How does a small protein grip a surface where greasy side chains lie among charged ones? It has to cover the first kind without stranding the second away from water. That was the problem on adenine phosphoribosyltransferase from Naumannella halotolerans, at a site built from strand, loops and helices. Every structure and binding outcome here was computed, and none was measured.

The target sequence: MHETTQSVQIGSWTAELPVIPISDTRAITLLMTIDHGVRFIETVGAELAERFRDDRIDIVATAATLGIPLAVEVSRALGLDDYLVLQKSRKVHLKDALRATLTSITSHGKQELMLDRARLDAVRGRRVLFVDDVISTGSSAVAALDLLHSAGGDVVGAGFLLQEEDAGADEVQARGVRLVTLGRISLREL

The starting minibinder, 85 residues long: EKRNYTVNRSLIVLEDEDDDYVEYFLTLYFNNAETGKFLKRIKVNFKLPKDTSEEKVEKIADKIEELVVEVAEELIEELLEELEQ

A model of the two together, with the target as the first chain:
């Protein structure tokens, strides 16, 4: 057995998470939200939602795919019936999709997130809470915030179950968005 | 010349198969250069023909950014003073 685990506090929940080598010198602690059952996601989703109860959130948004169960439970806890999923790949039905294209001065890669044009009215002029499972480099979160802002949303806050390091968190806050994370993990050296 | 603020930009593309154009949403985020604290967000939308190259789109976005920063500079400097008080 070459897999190890780490106990990680996520709000009130203590999770046992696998530690996975990603190189000869580095390992990550992996959170797969879909592996921890209904009580887990309901509990941490409600706790995350509570941190935004007074922010008059109109709609919760997330990026596919691991954030979807979280977005559902946060929405339920806030009393919201609708939620929004930003897609990473083009669906047959996404004929007018609003896409996020990130162009960095020092990078040739693009982070593509898409919003169905039919869902622009769910965002425009609305107070949006973005949620996802983990924030690390911030590339995905930043793409999502920029897309939601372009769609005319007022992204009031961003909430994550876990924060890895500070760079992604700093990028979110630099966009004027209130950040909440329920726990922290560190990139491990081997 | 060293400014008291930084500018970060986002370029978001809206495509429609039925249109002859692509719409671009250029967003500029202004932050305190020393602290990194958020100051202001400014969005500019523009449309270009579908056959516009990525290189030309980037050059146009660069020019729009230059103009917006030039126009906005006094406002940003005022925000820096107000938020530090």
């Amino acid at each position: 057995m070459h897999e190890t685990t780490q106990s990680v506090q996520i709000g009130s929940w203590t999770a046992e998470l696998p530690v996975i080598p990603i190189s000869d010198t580095r390992a990550i602690t992996l959170l797969m939200t879909i592996d921890h059952g209904v009580r887990f996601i309901e509990t941490v989703g409600a706790e995350l939602a509570e941190r935004f109860r007074d922010d008059r959130i109109d709609i919760v948004a997330t990026a596919a795919t691991l954030g979807i169960p979280l977005a559902v439970e946060v929405s339920r806890a806030l009393g919201l019936d609708d939620y929004l999923v930003l897609q990473k790949s083009r669906k047959v039905h996404l004929k007018d999709a609003l896409r996020a294209t990130l162009t960095s001065i020092t990078s040739h890669g693009k982070q593509e997130l898409m919003l169905d044009r039919a869902r622009l009215d769910a965002v425009r002029g609305r107070r949006v809470l973005f949620v996802d499972d983990v924030i690390s480099t911030g590339s995905s979160a930043v793409a999502a915030l920029d897309l939601l802002h372009s769609a005319g949303g007022d992204v009031v806050g961003a909430g994550f179950l876990l924060q890895e390091e500070d760079a992604g968190a700093d990028e979110v806050q630099a966009r004027g968005v209130r950040l909440v994370t329920l726990g922290r993990i560190s990139l491990r050296e081997l | 010349e060293k400014r008291n603020y930084t500018v970060n930009r986002s370029l978001i593309v809206l495509e429609d198969e039925d249109d002859d154009y692509v719409e671009y949403f250029l967003t500029l985020y202004f932050n305190n250069a020393e602290t990194g604290k958020f100051l202001k967000r400014i969005k500019v939308n523009f449309k270009l023909p579908k056959d516009t190259s990525e290189e030309k789109v980037e050059k146009i976005a660069d020019k729009i950014e230059e103009l917006v920063v030039e126009v906005a500079e006094e406002l940003i400097e005022e925000l820096l003073e107000e938020l530090e008080q």

In the starting model, the binder's first strand lay against the target, with V13 bonded backbone to backbone with target R99, while Y29 on its second strand reached target D146 and H149. Each design added mutations to the baseline, the best binder so far.

## Design 1: position 13

For V13Y, the predicted binding verdict was neutral. On the first strand, valine's backbone had paired with target R99, whereas tyrosine paired with target T103 and packed against it. Binder Y29 meanwhile stopped packing on target D146, so gains and losses may have cancelled.

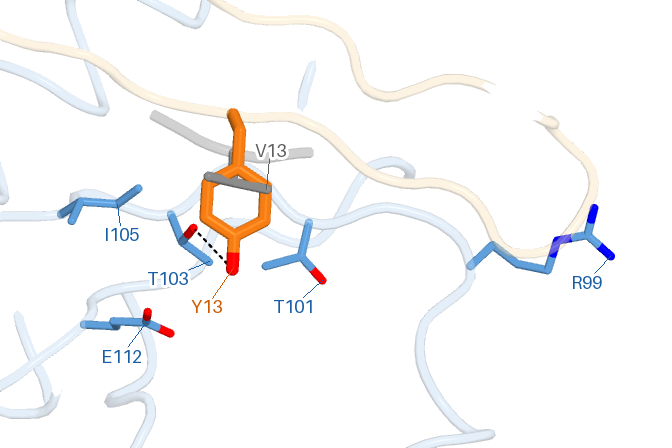
V13Y near target R99, T103 and I105, with the old side chain gray, the new one orange and target residues blue. Each close-up shows one of several predicted models, with close polar atoms joined by dashes; the text follows the consensus of the predictions, so the two can differ.

## Design 2: positions 11 and 14

L11R/L14F was predicted to reduce affinity sharply. Position 11 only grazed the target with either side chain, while position 14 traded target L98 for A100. The rigid ring may have fitted poorly, but the arginine could also have been responsible.

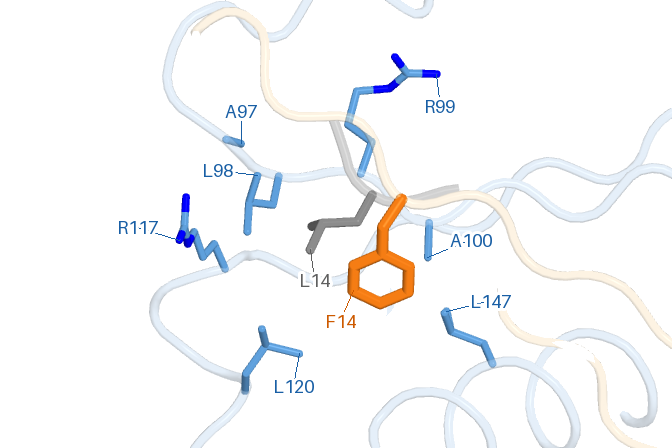
L14F near target L98, A100 and R117.

## Design 3: positions 10, 31 and 58

After S10N/N31D/E58L, computed affinity stood far below the baseline's, and no reliable complex emerged. Binder S10 had hydrogen-bonded to target D146, and binder N31 to the backbone of target A174. Aspartate lacks asparagine's donor group, one possible cause among these changes.

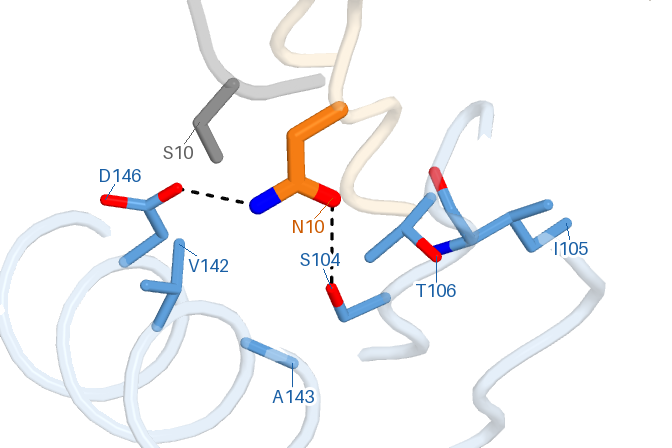
S10N near target V142, A143 and D146.

## Design 4: positions 11 and 54

With L11Y/E54Y, the modelled binder held on far more loosely. Y11 gained a backbone bond to target I105, and helix position 54 lost a fleeting touch with target K110. Those contacts did not explain the drop.

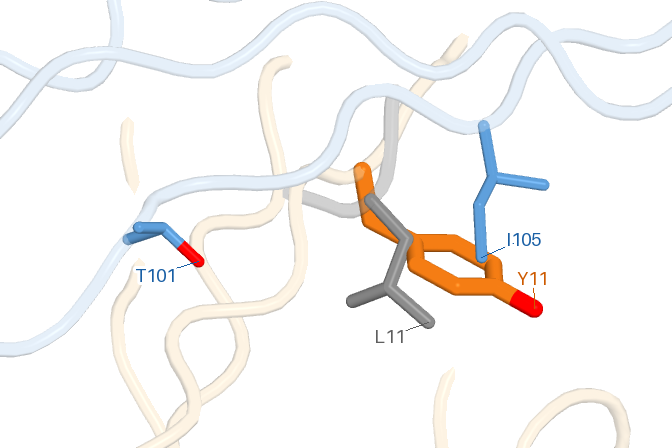
L11Y near target T101 and I105.

## Design 5: position 57

The computed verdict on V57I was neutral. Neither side chain at this helix position made lasting contact with the target, so the extra carbon presumably had nothing there to grip.

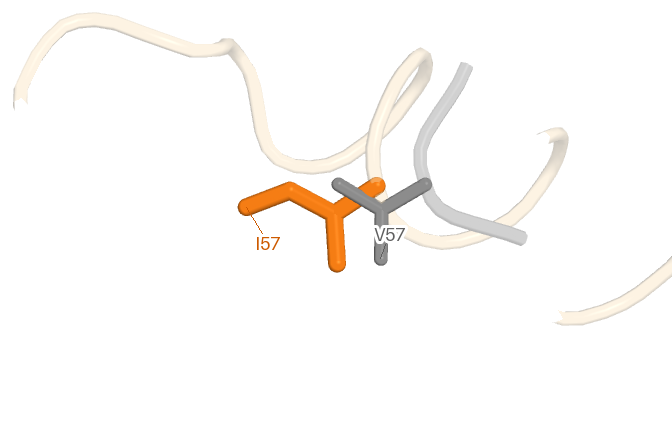
V57I, with no target residue close enough to draw.

## Design 6: positions 11, 15 and 31

L11F/E15P/N31I came out as strongly affinity-reducing in the prediction, with no dependable binding arrangement. Binder L11 and E15 had merely brushed the target, but isoleucine could not supply N31's side-chain hydrogen bond. Proline might also have constrained the loop after the first strand.

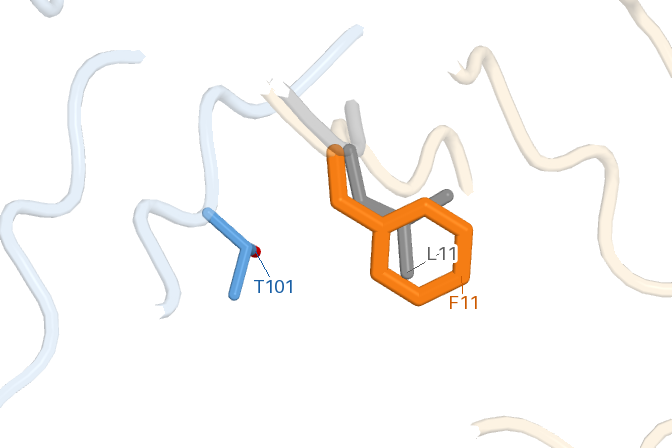
L11F, laid onto the baseline's pose, near target T101.

## Design 7: position 13

Predicted affinity after V13F stood about level with the baseline's. Phenylalanine kept the backbone bond to target R99 and added packing there, while binder I12 lost touch with target L147. An aromatic ring alone apparently offered little.

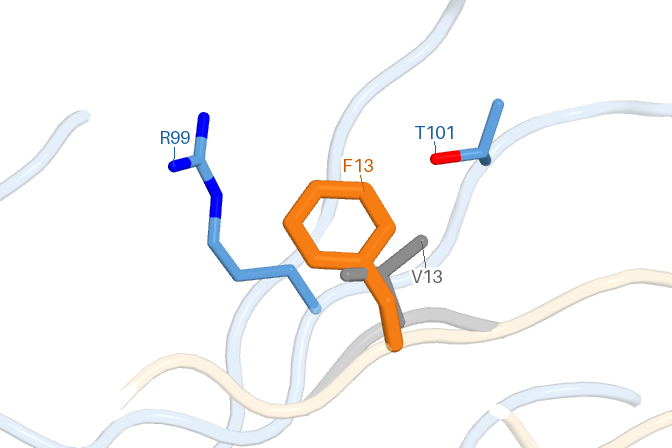
V13F near target R99 and T101.

## Design 8: positions 10, 29 and 38

After S10T/Y29F/F38L, the binder was expected to grip far more weakly, and the model could not place it confidently. Y29F removed the hydroxyl from a residue that had hydrogen-bonded to target D146 and H149. F38L shrank a loop side chain covering target A174, R175 and G176. Either loss, or the added methyl at position 10, could have mattered.

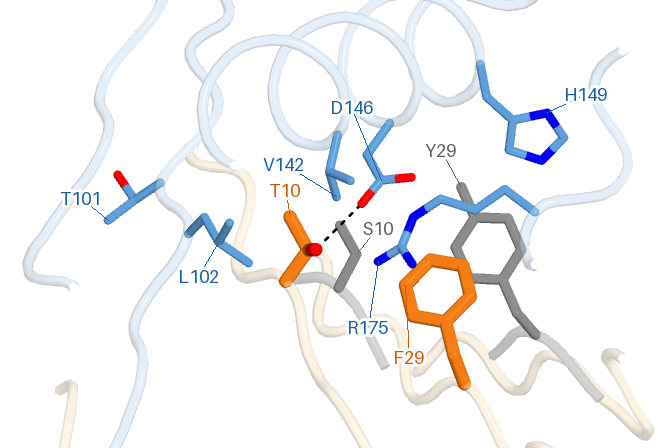
S10T/Y29F near target D146, H149 and R175.

## Design 9: position 25

For F25Q, the modelled verdict was unfavorable. This second-strand phenylalanine had packed on target L98 and S150. Glutamine hydrogen-bonded to S150 but let go of L98, and binder D16 and R41 lost their bonds to target R117 and H149, respectively. A polar bond seemed a poor exchange for nonpolar cover.

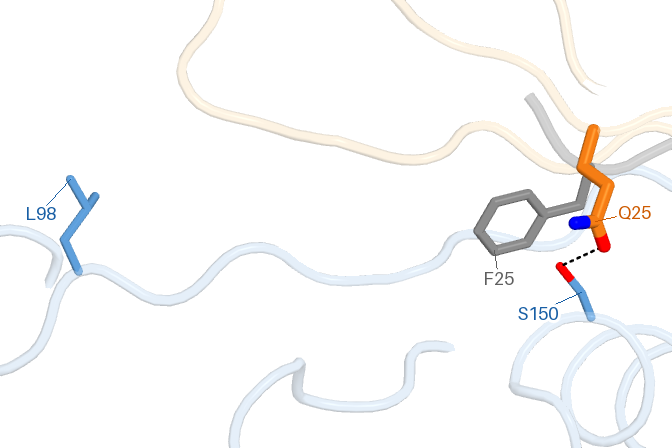
F25Q near target L98 and S150.

## Design 10: position 54

E54D was computed to be affinity-neutral. The shorter acid gave up a marginal contact with target K110, which had probably contributed little.

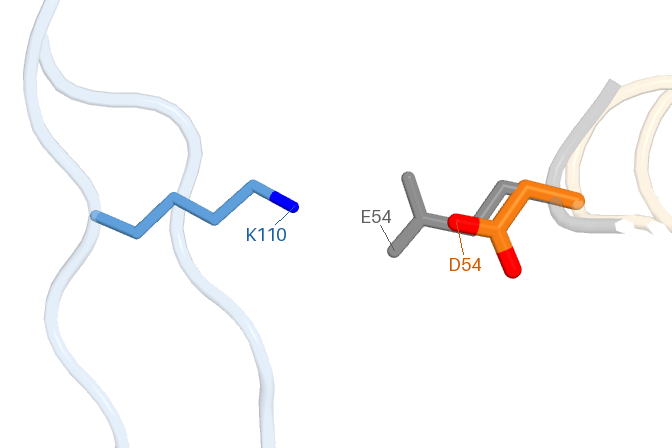
E54D near target K110.

## Design 11: positions 15, 25 and 29

Expected affinity after E15K/F25L/Y29D fell far below the baseline's, with no trustworthy pose. Aspartate replaced a well-packed binder ring with a negative charge where target D146 could repel it. That was a plausible cause, though the other mutations came with it.

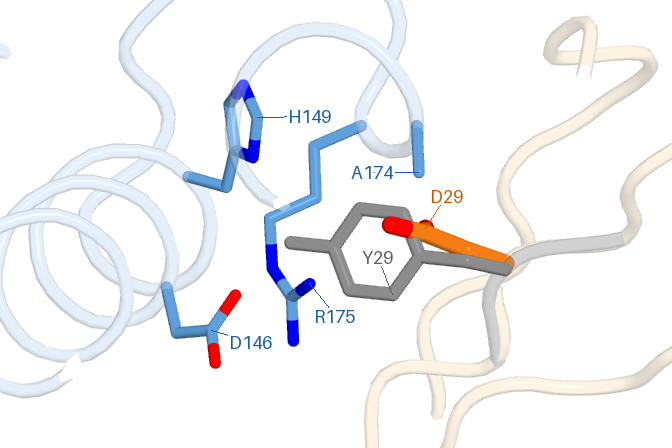
Y29D, laid onto the baseline's pose, near target D146, H149 and R175.

## Design 12: positions 14, 25 and 54

With L14V/F25L/E54Y, the predicted hold was far looser. V14 still touched target L98, but L25 no longer did, and Y54 only skimmed the target strand. Binder K43 also lost its bond to the backbone of target S150. Smaller side chains may have left the interface underfilled.

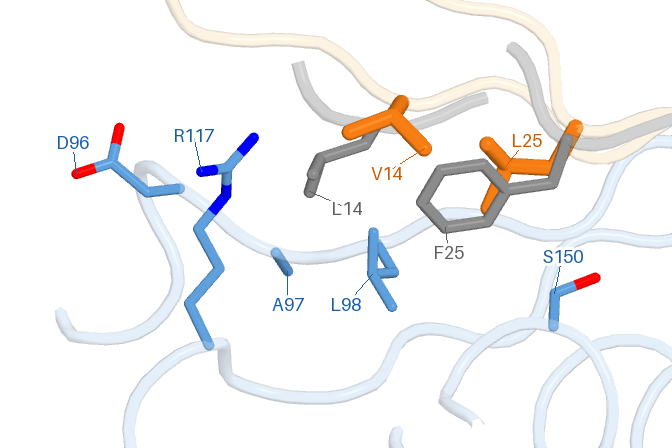
L14V/F25L near target L98, R117 and S150.

## Design 13: positions 13 and 14

The predicted verdict on V13Y/L14M was favorable, and both mutations entered the baseline. Y13 again paired with target T103 instead of R99, and packed on T103 and I105. Position 14 left target L98 for T101, L102 and R117.

Since V13Y alone had been neutral, methionine made the difference, at least alongside tyrosine. Its long, flexible side chain plausibly suited the strand's shifted alignment.

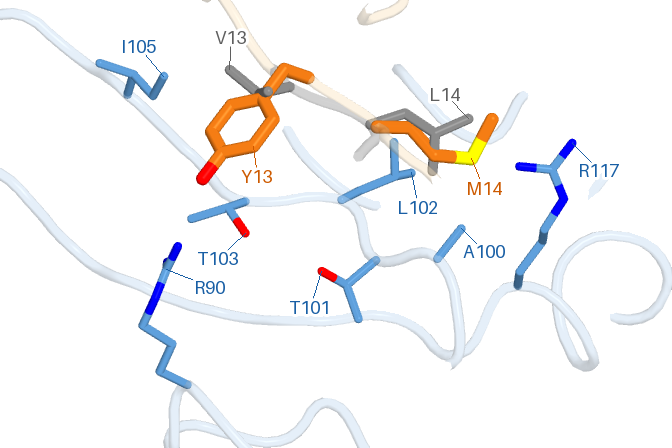
V13Y/L14M near target T101, L102, T103, I105 and R117.

## Design 14: position 58

E58I was modelled as affinity-neutral against this new baseline. Neither residue at this helix position steadily touched the target. Binder E54 lost a salt bridge to target K110 and binder K43 gained packing on target S150, with no evident net effect.

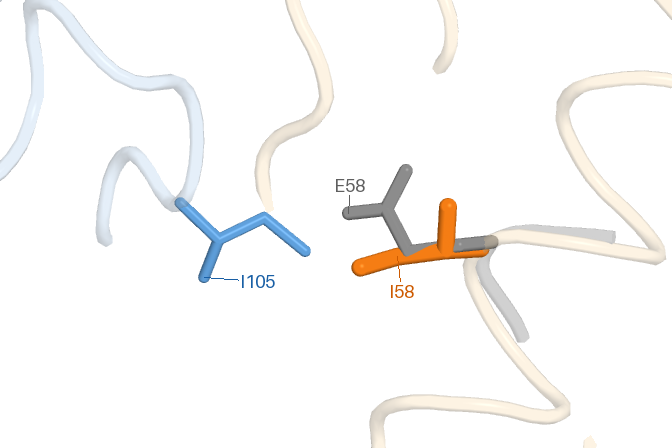
E58I near target I105.

## Design 15: positions 12, 17 and 64

After I12A/E17P/I64V, computed affinity stood above the baseline's, and all three mutations were kept. I12 had packed against both the target strand and helix residues D146, L147 and S150, whereas alanine touched only target L102. Loop position 17 lost contact with target L98, and helix position 64 stayed off the interface.

Elsewhere, binder Y29 regained packing on target D146, and binder R41 formed a salt bridge with target D154. Perhaps the smaller residue 12 let the sheet settle, but no design separated these mutations.

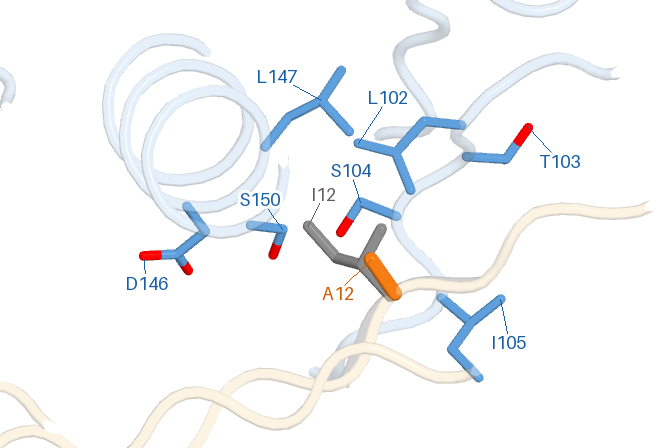
I12A near target L102, D146, L147 and S150.

## Design 16: positions 9, 14 and 41

With R9T/M14Q/R41H, the binder was predicted to hold on far more loosely, and its placement became uncertain. R9 had been peripheral. Glutamine, however, put a polar amide where methionine had packed on target L102, R117 and L120. Histidine, shorter than arginine and mostly uncharged, was unlikely to keep the bridge to target D154.

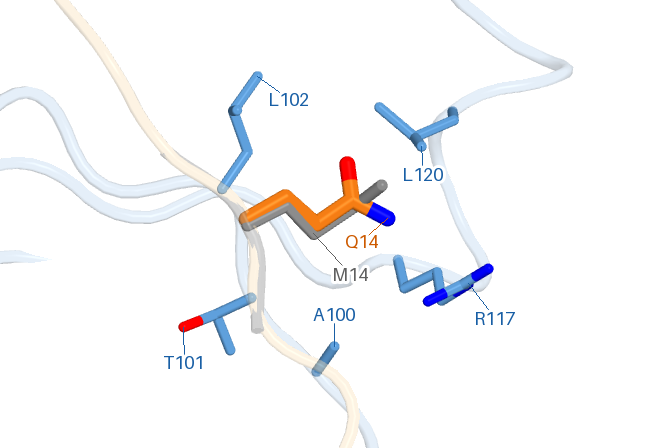
M14Q, laid onto the baseline's pose, near target L102, R117 and L120.

## Design 17: positions 13 and 14

For Y13F/M14V, the computed verdict was strongly unfavorable. The backbone at position 13 went back from target T103 to R99, and V14 touched target L98 and R117 while losing L102 and L120. The return to the old alignment suggested that tyrosine and methionine had supported the newer one together.

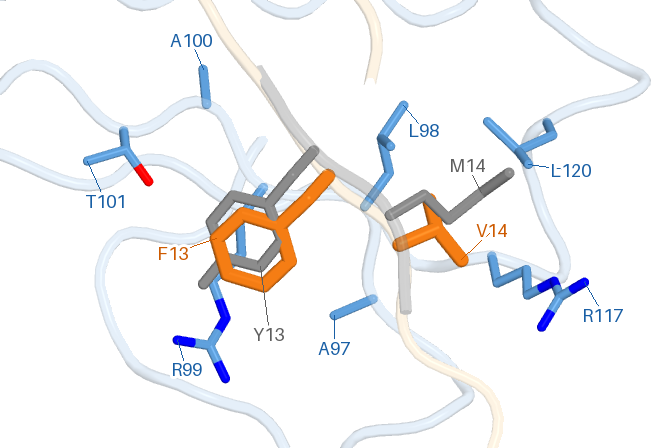
Y13F/M14V near target L98, R99, R117 and L120.

## Design 18: position 27

T27V was predicted to enhance affinity and was kept. On the second strand, threonine had scarcely reached target S150, while valine packed on target H149 and S150. Binder Y24 also gained contact with target I105. Replacing a hydroxyl with a methyl at nearly constant size probably made this surface easier to bury.

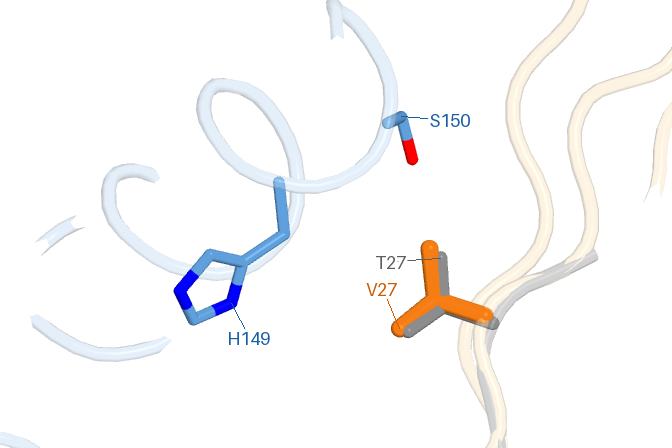
T27V near target H149 and S150.

## What the predictions favored

The best design overall carried I12A/V13Y/L14M/E17P/T27V/I64V. It had a confidently modelled interface and was predicted to bind far better than the starting binder.

Its sequence: EKRNYTVNRSLAYMEDPDDDYVEYFLVLYFNNAETGKFLKRIKVNFKLPKDTSEEKVEKIADKVEELVVEVAEELIEELLEELEQ

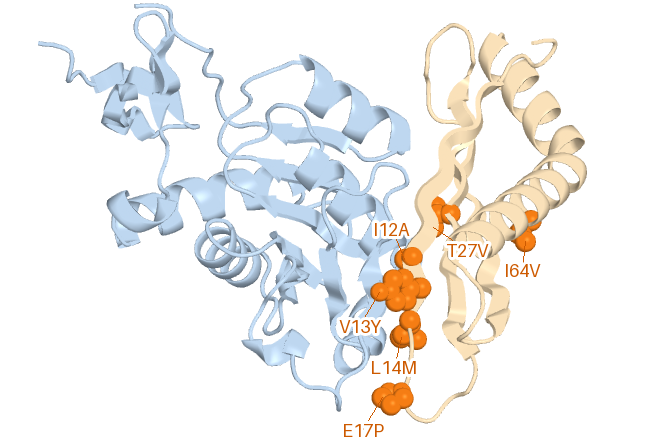
The final complex, with the target pale blue, the binder pale orange and side chains that differ from the start as orange spheres.

The predictions favored a first strand paired backbone to backbone with the target, binder L11 with target I105 and binder Y13 with target T103. Tyrosine at 13 paid off together with a long, flexible, nonpolar residue at 14, reaching target L102 and L120. A small residue at 12 belonged to the best combination, though it was never tested alone.

Against the target helix bearing H149 and S150, the models preferred nonpolar side chains: phenylalanine at binder position 25 and valine at 27. Around these, binder Y29 hydrogen-bonded to target D146 and H149, binder N31 to the backbone of target A174, and binder R41 bridged to target D154, while binder F38 covered target A174 to G176. Those four were changed only in combinations, all of which fared badly, so keeping them was the cautious choice.

The predictions argued against glutamine at binder position 25 and, less directly, against short, polar or aromatic replacements at 14 and an acid at 29. Single mutations at binder helix positions 54, 57 and 58 offered no predicted gain.